# Side-chain swaps in a minibinder for an ArsR-type domain

The surface this binder covers is a patch of loops and helix, where nonpolar side chains lie among lysines and small polar groups. It belongs to an HTH arsR-type domain-containing protein from Methanobrevibacter. The binder is a 68-residue minibinder with three helices.

Target sequence: MEEELIEVISIVQSSENIEKILNYLENRIKTPTKIAKALNLSQANVSRTLKKLMKYGLVEILNPSVKVGRLYTITDLGKKALYYAKK

Starting binder: WREQMREVFSDFREEAREKGYSRRQRRRVRASNRRLARRMAREAGEEEFLEEFFEEEEAAFEAAEAAQ

This is the structural model for those sequences.
Amino acid sequence: MEEELIEVISIVQSSENIEKILNYLENRIKTPTKIAKALNLSQANVSRTLKKLMKYGLVEILNPSVKVGRLYTITDLGKKALYYAKK
Amino acid sequence: WREQMREVFSDFREEAREKGYSRRQRRRVRASNRRLARRMAREAGEEEFLEEFFEEEEAAFEAAEAAQ
Repeated sequence: MEEELIEVISIVQSSENIEKILNYLENRIKTPTKIAKALNLSQANVSRTLKKLMKYGLVEILNPSVKVGRLYTITDLGKKALYYAKK
Repeated sequence: WREQMREVFSDFREEAREKGYSRRQRRRVRASNRRLARRMAREAGEEEFLEEFFEEEEAAFEAAEAAQ
């Protein structure tokens, strides 16, 4: 339990892009296109990062049945990881 | 939930225009977003606000369709 939290804290700390994306999704529900625009990141970068964040359970897709307009948001674990990564 | 979902619907209208979604795609994604809004309202115990929310959303959707 604490070991899993430590791992995801390290993941957030490993990349500024991960921290930026999690900060942006903390109170928002957004598509990869909107995330890329908001953070001035390429869509390829955002897509790769979101896949990694989903693998570790830090973000989730709220409407997985659609093929366009998939909506991402931060999970409770992602919020905890982000909180501790900043301090 | 209502503010987050308002942005979801507004963002969708903008993205559909920018990417040129077909009318079929627009209606399919809109239906999915309306199902998500119902789920979020139910989980928050605020289903009583759905009718007004969807009335506002329908008006915005129709206005965007007419602007084409």

Nothing here is measured: the structures are computed, and each effect on binding is a prediction drawn from the modelled interface. Every mutant is built on, and compared with, the best design so far, called the baseline. Swaps always refer to binder residues.

## N33F

Q: What happens when N33, in the binder's second helix, becomes phenylalanine?

A: The result is a predicted gain, and N33F enters the baseline. The asparagine only grazes target N63 and L71, whereas the phenylalanine rests against L71. A nonpolar ring is a natural partner for leucine, which may explain the gain. Nearby, binder S32 and R35 pick up hydrogen bonds to target N63 and S65, so the benefit may extend beyond the ring. At target T33, binder E15 gains packing and binder K19 loses its hydrogen bond.

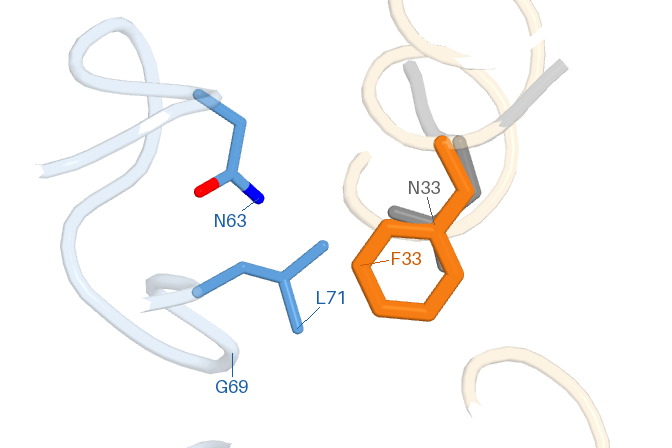
N33F near target N63, G69 and L71, with the old side chain in gray, the new one in orange and the target's residues in blue. The close-ups each come from a single predicted structure, whose polar contacts are dashed; the description keeps to bonds found in a majority of the models.

## E15Y

Q: How does tyrosine fare in place of E15, in the first helix?

A: It comes out far behind in the prediction, so E15 stays. The glutamate hydrogen-bonds to target T31 and T33 and also lies against T33. Tyrosine keeps that packing but makes neither hydrogen bond, and binder K19 slips off T33. The threonine hydroxyls seem better served by a carboxylate than by a bulky ring, even one with its own hydroxyl.

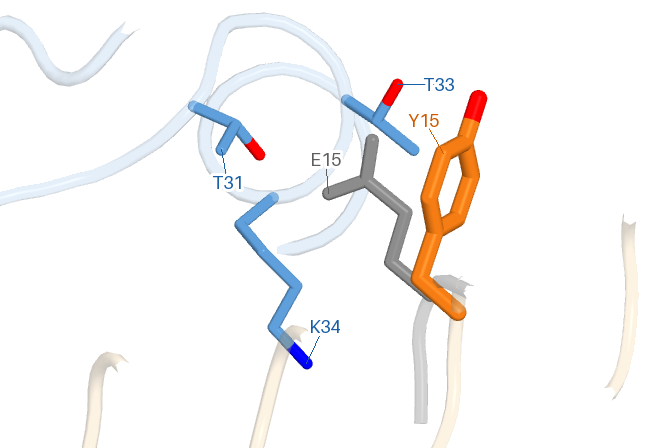
E15Y with target T31, T33 and K34.

## F33M

Q: And if the new phenylalanine at position 33 becomes methionine?

A: Predicted binding is about the same, and the baseline keeps F33. Methionine settles against target L71 as the ring does, which suggests that this spot rewards nonpolar bulk without requiring an aromatic group. Binder D11 loses its salt bridge to target K34 at no evident cost.

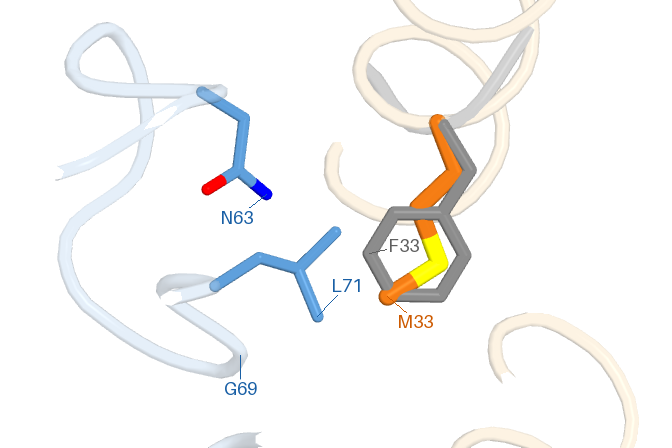
F33M with target N63, G69 and L71.

## S32G

Q: What follows from trimming S32, in the second helix, to glycine?

A: A large predicted loss follows, and serine is retained. Its hydrogen bond to target N63 disappears, and glycine makes no lasting contact instead. The changes reach the first helix, where binder E15 loses its hydrogen bond to target T31, and both E15 and K19 come off target T33. The serine may help seat the whole binder, though glycine's tendency to loosen helices could also contribute.

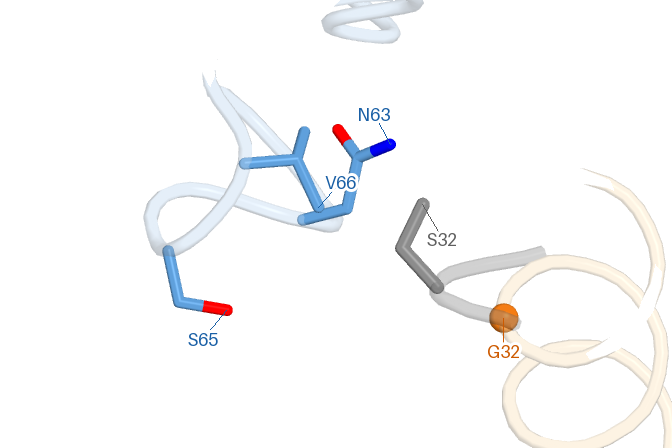
S32G with target N63, S65 and V66.

## E14K + F33S

Q: What do lysine at position 14, in the first helix, and serine at position 33 do together?

A: The pair is predicted to impair binding severely and is dropped. Binder E14 forms a salt bridge with target K34, and the swap puts a positive charge beside that lysine instead. Serine at 33 only brushes target L71, and binder R35 loses its hydrogen bond to target S65. New hydrogen bonds from binder Q4 to the backbone of target N27 and from binder K19 to target T33 do not compensate. Charge repulsion and lost nonpolar packing are both plausible causes, and this mutant cannot separate them.

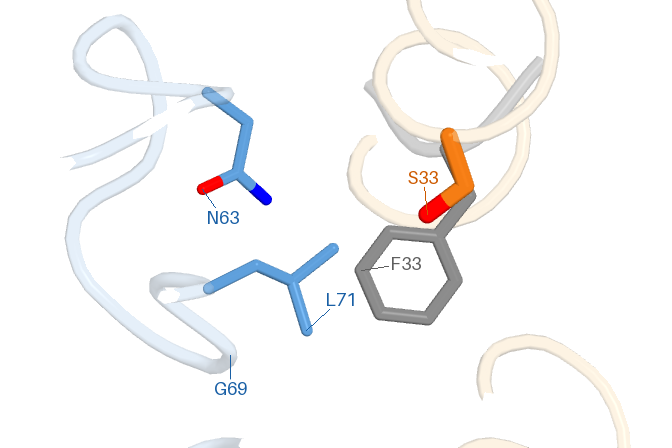
The F33S swap of this pair, with target N63, G69 and L71.

## E18L

Q: Where does leucine in place of E18, late in the first helix, leave the design?

A: It finishes level with the baseline in the prediction and is not carried forward. The salt bridge to target K37 goes, and leucine finds no steady partner. Meanwhile binder Q4 gains a hydrogen bond to the backbone of target N27, and binder K19 trades packing on target T33 for a hydrogen bond to it. Either these offset the loss or the bridge is worth little, as is common for ion pairs exposed to water.

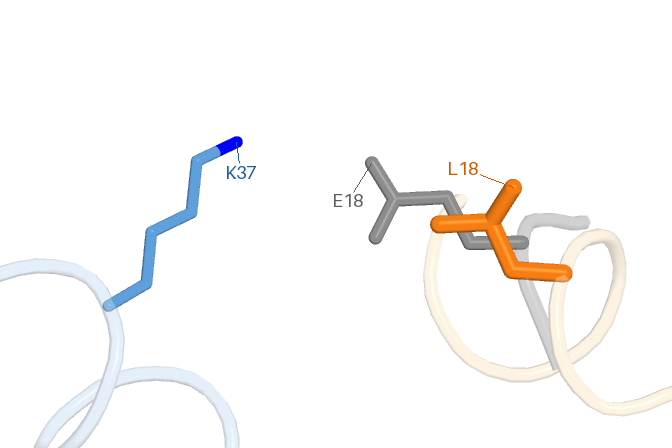
E18L with target K37.

## F61D

Q: What is the effect of turning F61, in the third helix, into aspartate?

A: The predicted effect is positive, and F61D joins the baseline. Neither side chain has a steady contact with the target, so the contacts do not explain this result. An indirect effect through the binder's fold or overall charge is possible, but that is conjecture.

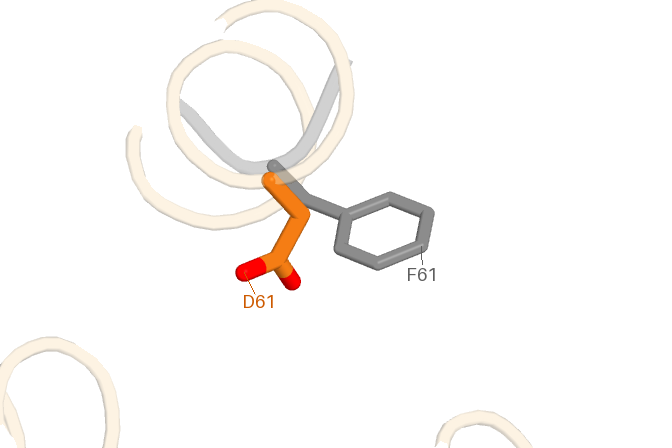
F61D, with no target residue close enough to be drawn.

## E3D + V29A

Q: What comes of shortening both E3, in the first helix, and V29, in the second?

A: This mutant comes out ahead in the prediction, and both swaps are kept. Position 3 has no regular target contact before or after. Valine at 29 leans on target V68, while alanine only skims V66, V68 and G69. Yet binder F12 now packs against target V68 and G69, and binder Q25 against V68. The smaller side chain may let this target loop settle closer to its other partners, but because the swaps arrive together, neither can be credited alone.

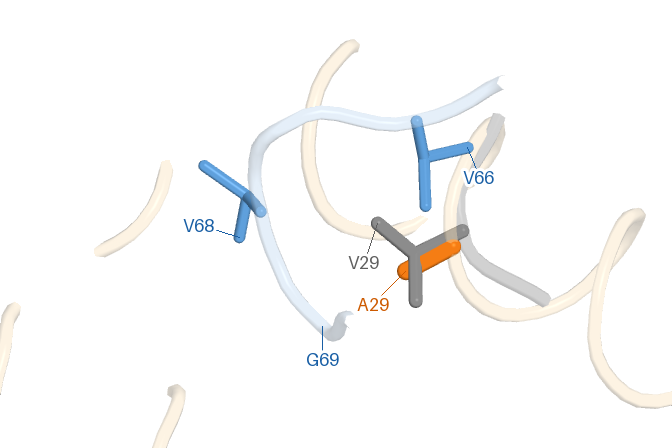
The V29A swap of this pair, with target V66, V68 and G69.

## D11V

Q: How does the design respond to valine at D11, in the middle of the first helix?

A: The predicted effect is strongly negative, so aspartate stays. D11 forms salt bridges with target K30 and K34 and lies against K34, whereas valine holds on to neither. Binder Q4 and V8 also leave target I29, and binder E15 loses its hydrogen bond to target T31. An acid placed between these lysines appears to anchor much of the helix. Valine offers them no charge, and its branched shape is also less suited to a helix than many side chains.

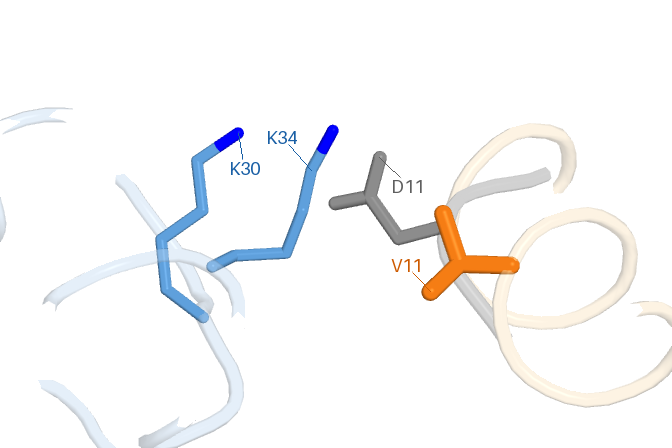
D11V with target K30 and K34.

## E51Q

Q: What does replacing E51, in the third helix, with glutamine do?

A: There is no appreciable predicted change, and the baseline stands. The swap removes a charge while keeping nearly the same shape. Neither residue engages the target in a sustained way, so there is no direct interaction to lose.

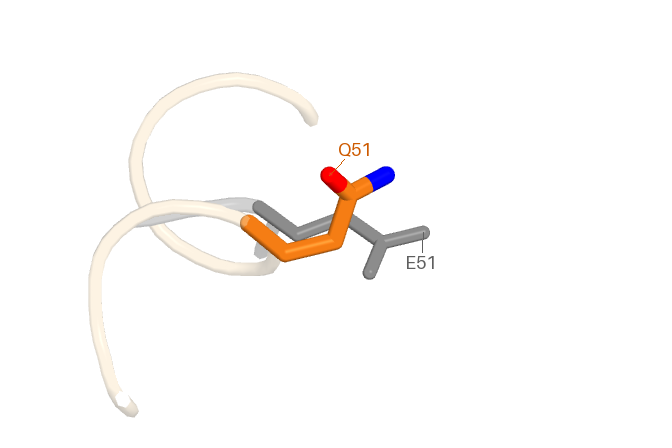
E51Q, with no target residue close enough to be drawn.

## E43A

Q: What about alanine for E43, toward the end of the second helix?

A: The predicted effect is neutral, and the swap is not adopted. Neither glutamate nor alanine keeps contact with the target here. Alanine also sits comfortably in helices, which probably makes the exchange easy to absorb.

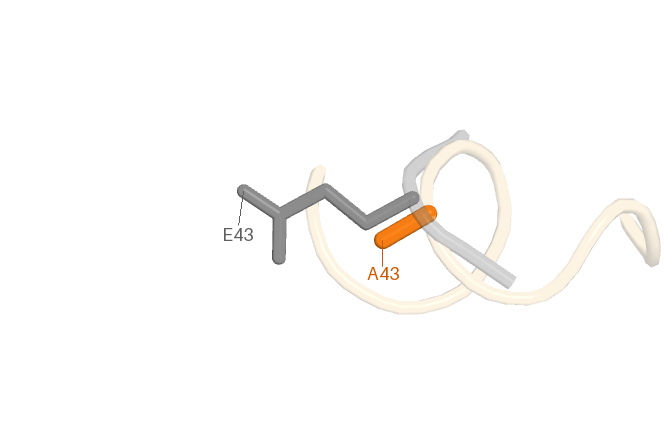
E43A, with no target residue close enough to be drawn.

## S32A + L36R

Q: What happens when S32 becomes alanine and L36, a turn further along the second helix, becomes arginine?

A: The mutant falls far behind in the prediction and is set aside. In the baseline, S32 hydrogen-bonds to and nestles against target N63, while L36 rests on target L62. The mutant cannot be placed on the target with confidence, so its contacts are unknown. Alanine lacks the hydroxyl, and arginine brings a long, charged side chain to a nonpolar contact. Either change, or both, could be responsible.

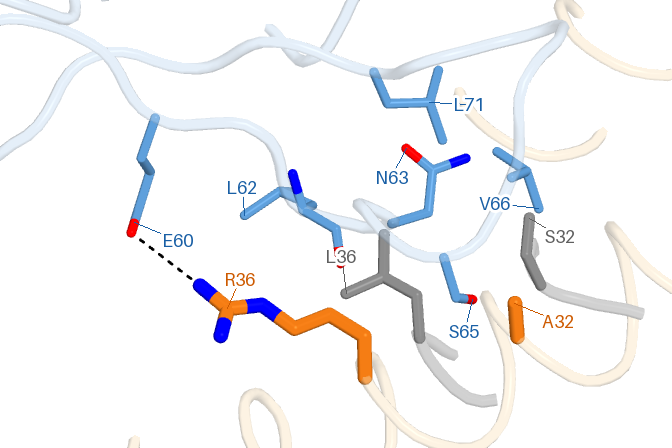
S32A + L36R with target E60, L62, N63, S65, V66 and L71.

## E14G + R28L

Q: How do glycine at E14, in the first helix, and leucine at R28, in the second, fare as a pair?

A: Predicted binding hardly moves, and neither swap is kept. In the present baseline, E14 no longer has a steady target contact, and glycine has none either. Arginine and leucine at 28 both just graze target V66. Both positions look peripheral, although opposing effects could cancel within a pair.

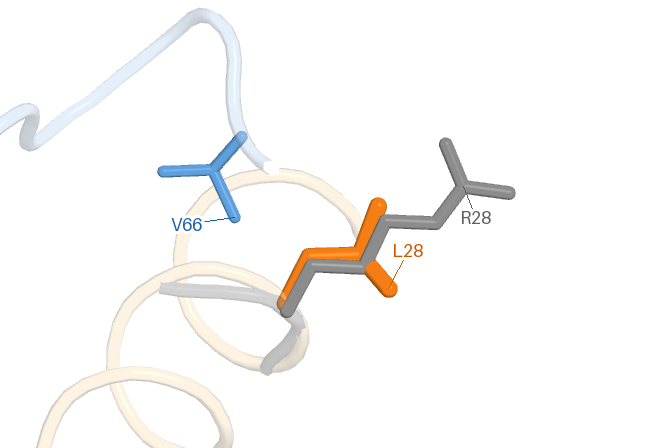
The R28L swap of this pair, with target V66.

## E7K

Q: What results from reversing the charge of E7, in the first helix?

A: The prediction is roughly a tie, so E7 remains. Its salt bridge to target K30 is lost, and the new lysine makes no persistent contact. Binder E15 gains packing on target T31, while binder K19 loses its packing on target T33. K30 still has binder D11 as a partner, which may be why this acid is dispensable where D11 is not.

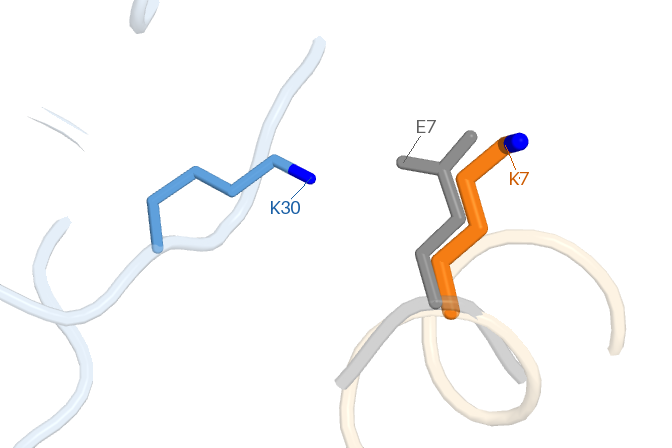
E7K with target K30.

## A64E

Q: What does glutamate do in place of A64, near the end of the third helix?

A: It brings neither a predicted gain nor a loss, and the baseline is unchanged. Position 64 has no steady target contact with either side chain. Binder R28 acquires a hydrogen bond to the backbone of target S65, without evident benefit. Set beside F61D, this suggests that adding negative charge to this helix is not enough in itself.

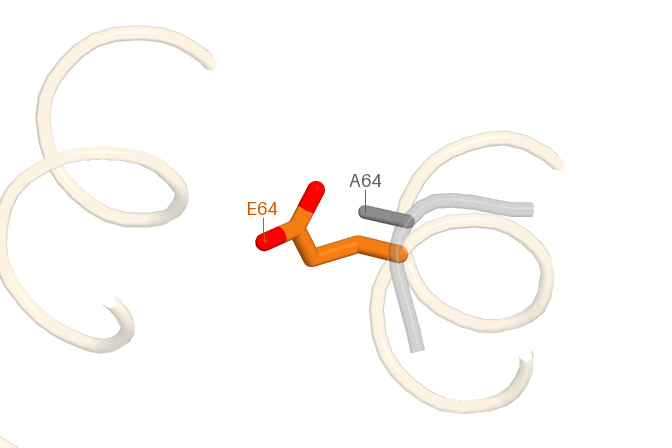
A64E, with no target residue close enough to be drawn.

## S32N

Q: How does asparagine compare with serine at position 32?

A: The swap produces a large predicted loss, and S32 stays. Asparagine keeps the hydrogen bond and packing with target N63 and even reaches target V66. However, binder F12 comes off target G69, and binder E15 and K19 come off target T33. The larger side chain may wedge the binder out of position. Together with S32G, this suggests that the site needs both a hydrogen-bonding group and a small size.

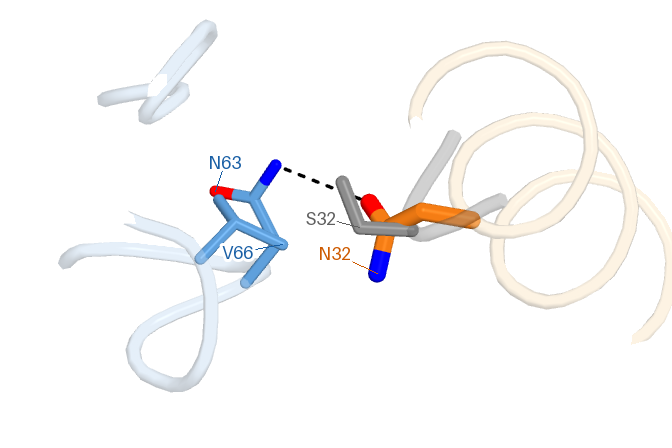
S32N with target N63 and V66.

## The resulting design

The best design overall carries E3D + V29A + N33F + F61D. It comes out far ahead of the start in the prediction, and its interface is modelled with confidence.

Final binder: WRDQMREVFSDFREEAREKGYSRRQRRRARASFRRLARRMAREAGEEEFLEEFFEEEEAADEAAEAAQ

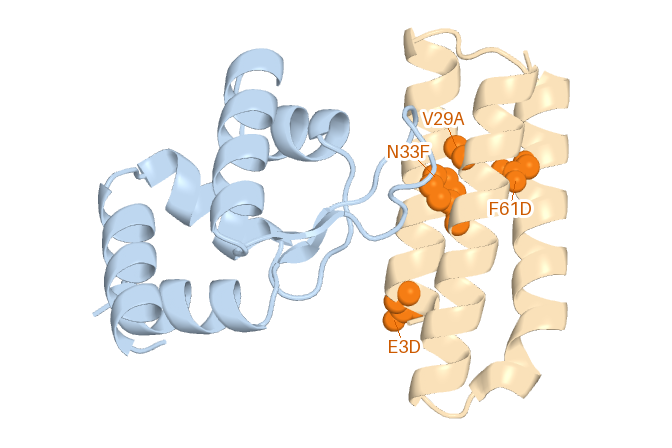
The whole final complex, with the target in pale blue, the binder in pale orange and the side chains that differ from the start as orange spheres.

## What this target wants from a binder

On the first helix, the predictions favor an acid at 11, facing target K30 and K34, and glutamate at 15, beside target T31 and T33. The flanking acids at 7 and 18 form salt bridges too, but each can be replaced with little predicted effect.

On the second helix, they favor serine at 32 against target N63, and a sizeable nonpolar side chain at 33, phenylalanine or methionine, against target L71. Alanine at 29 accompanies binder F12 and Q25 settling onto target V68, though it is tested only together with E3D. Binder L36 on target L62, and binder Q4, V8 and M40 on target I29, supply further packing that no single swap tests. Aspartate at 61 is favored for reasons the contacts do not reveal.

The predictions argue against valine at 11, tyrosine at 15, and either glycine or asparagine at 32, as well as the pairs E14K + F33S and S32A + L36R. The recurring warning sign is a swap at one of these central positions that also loosens contacts elsewhere along the interface.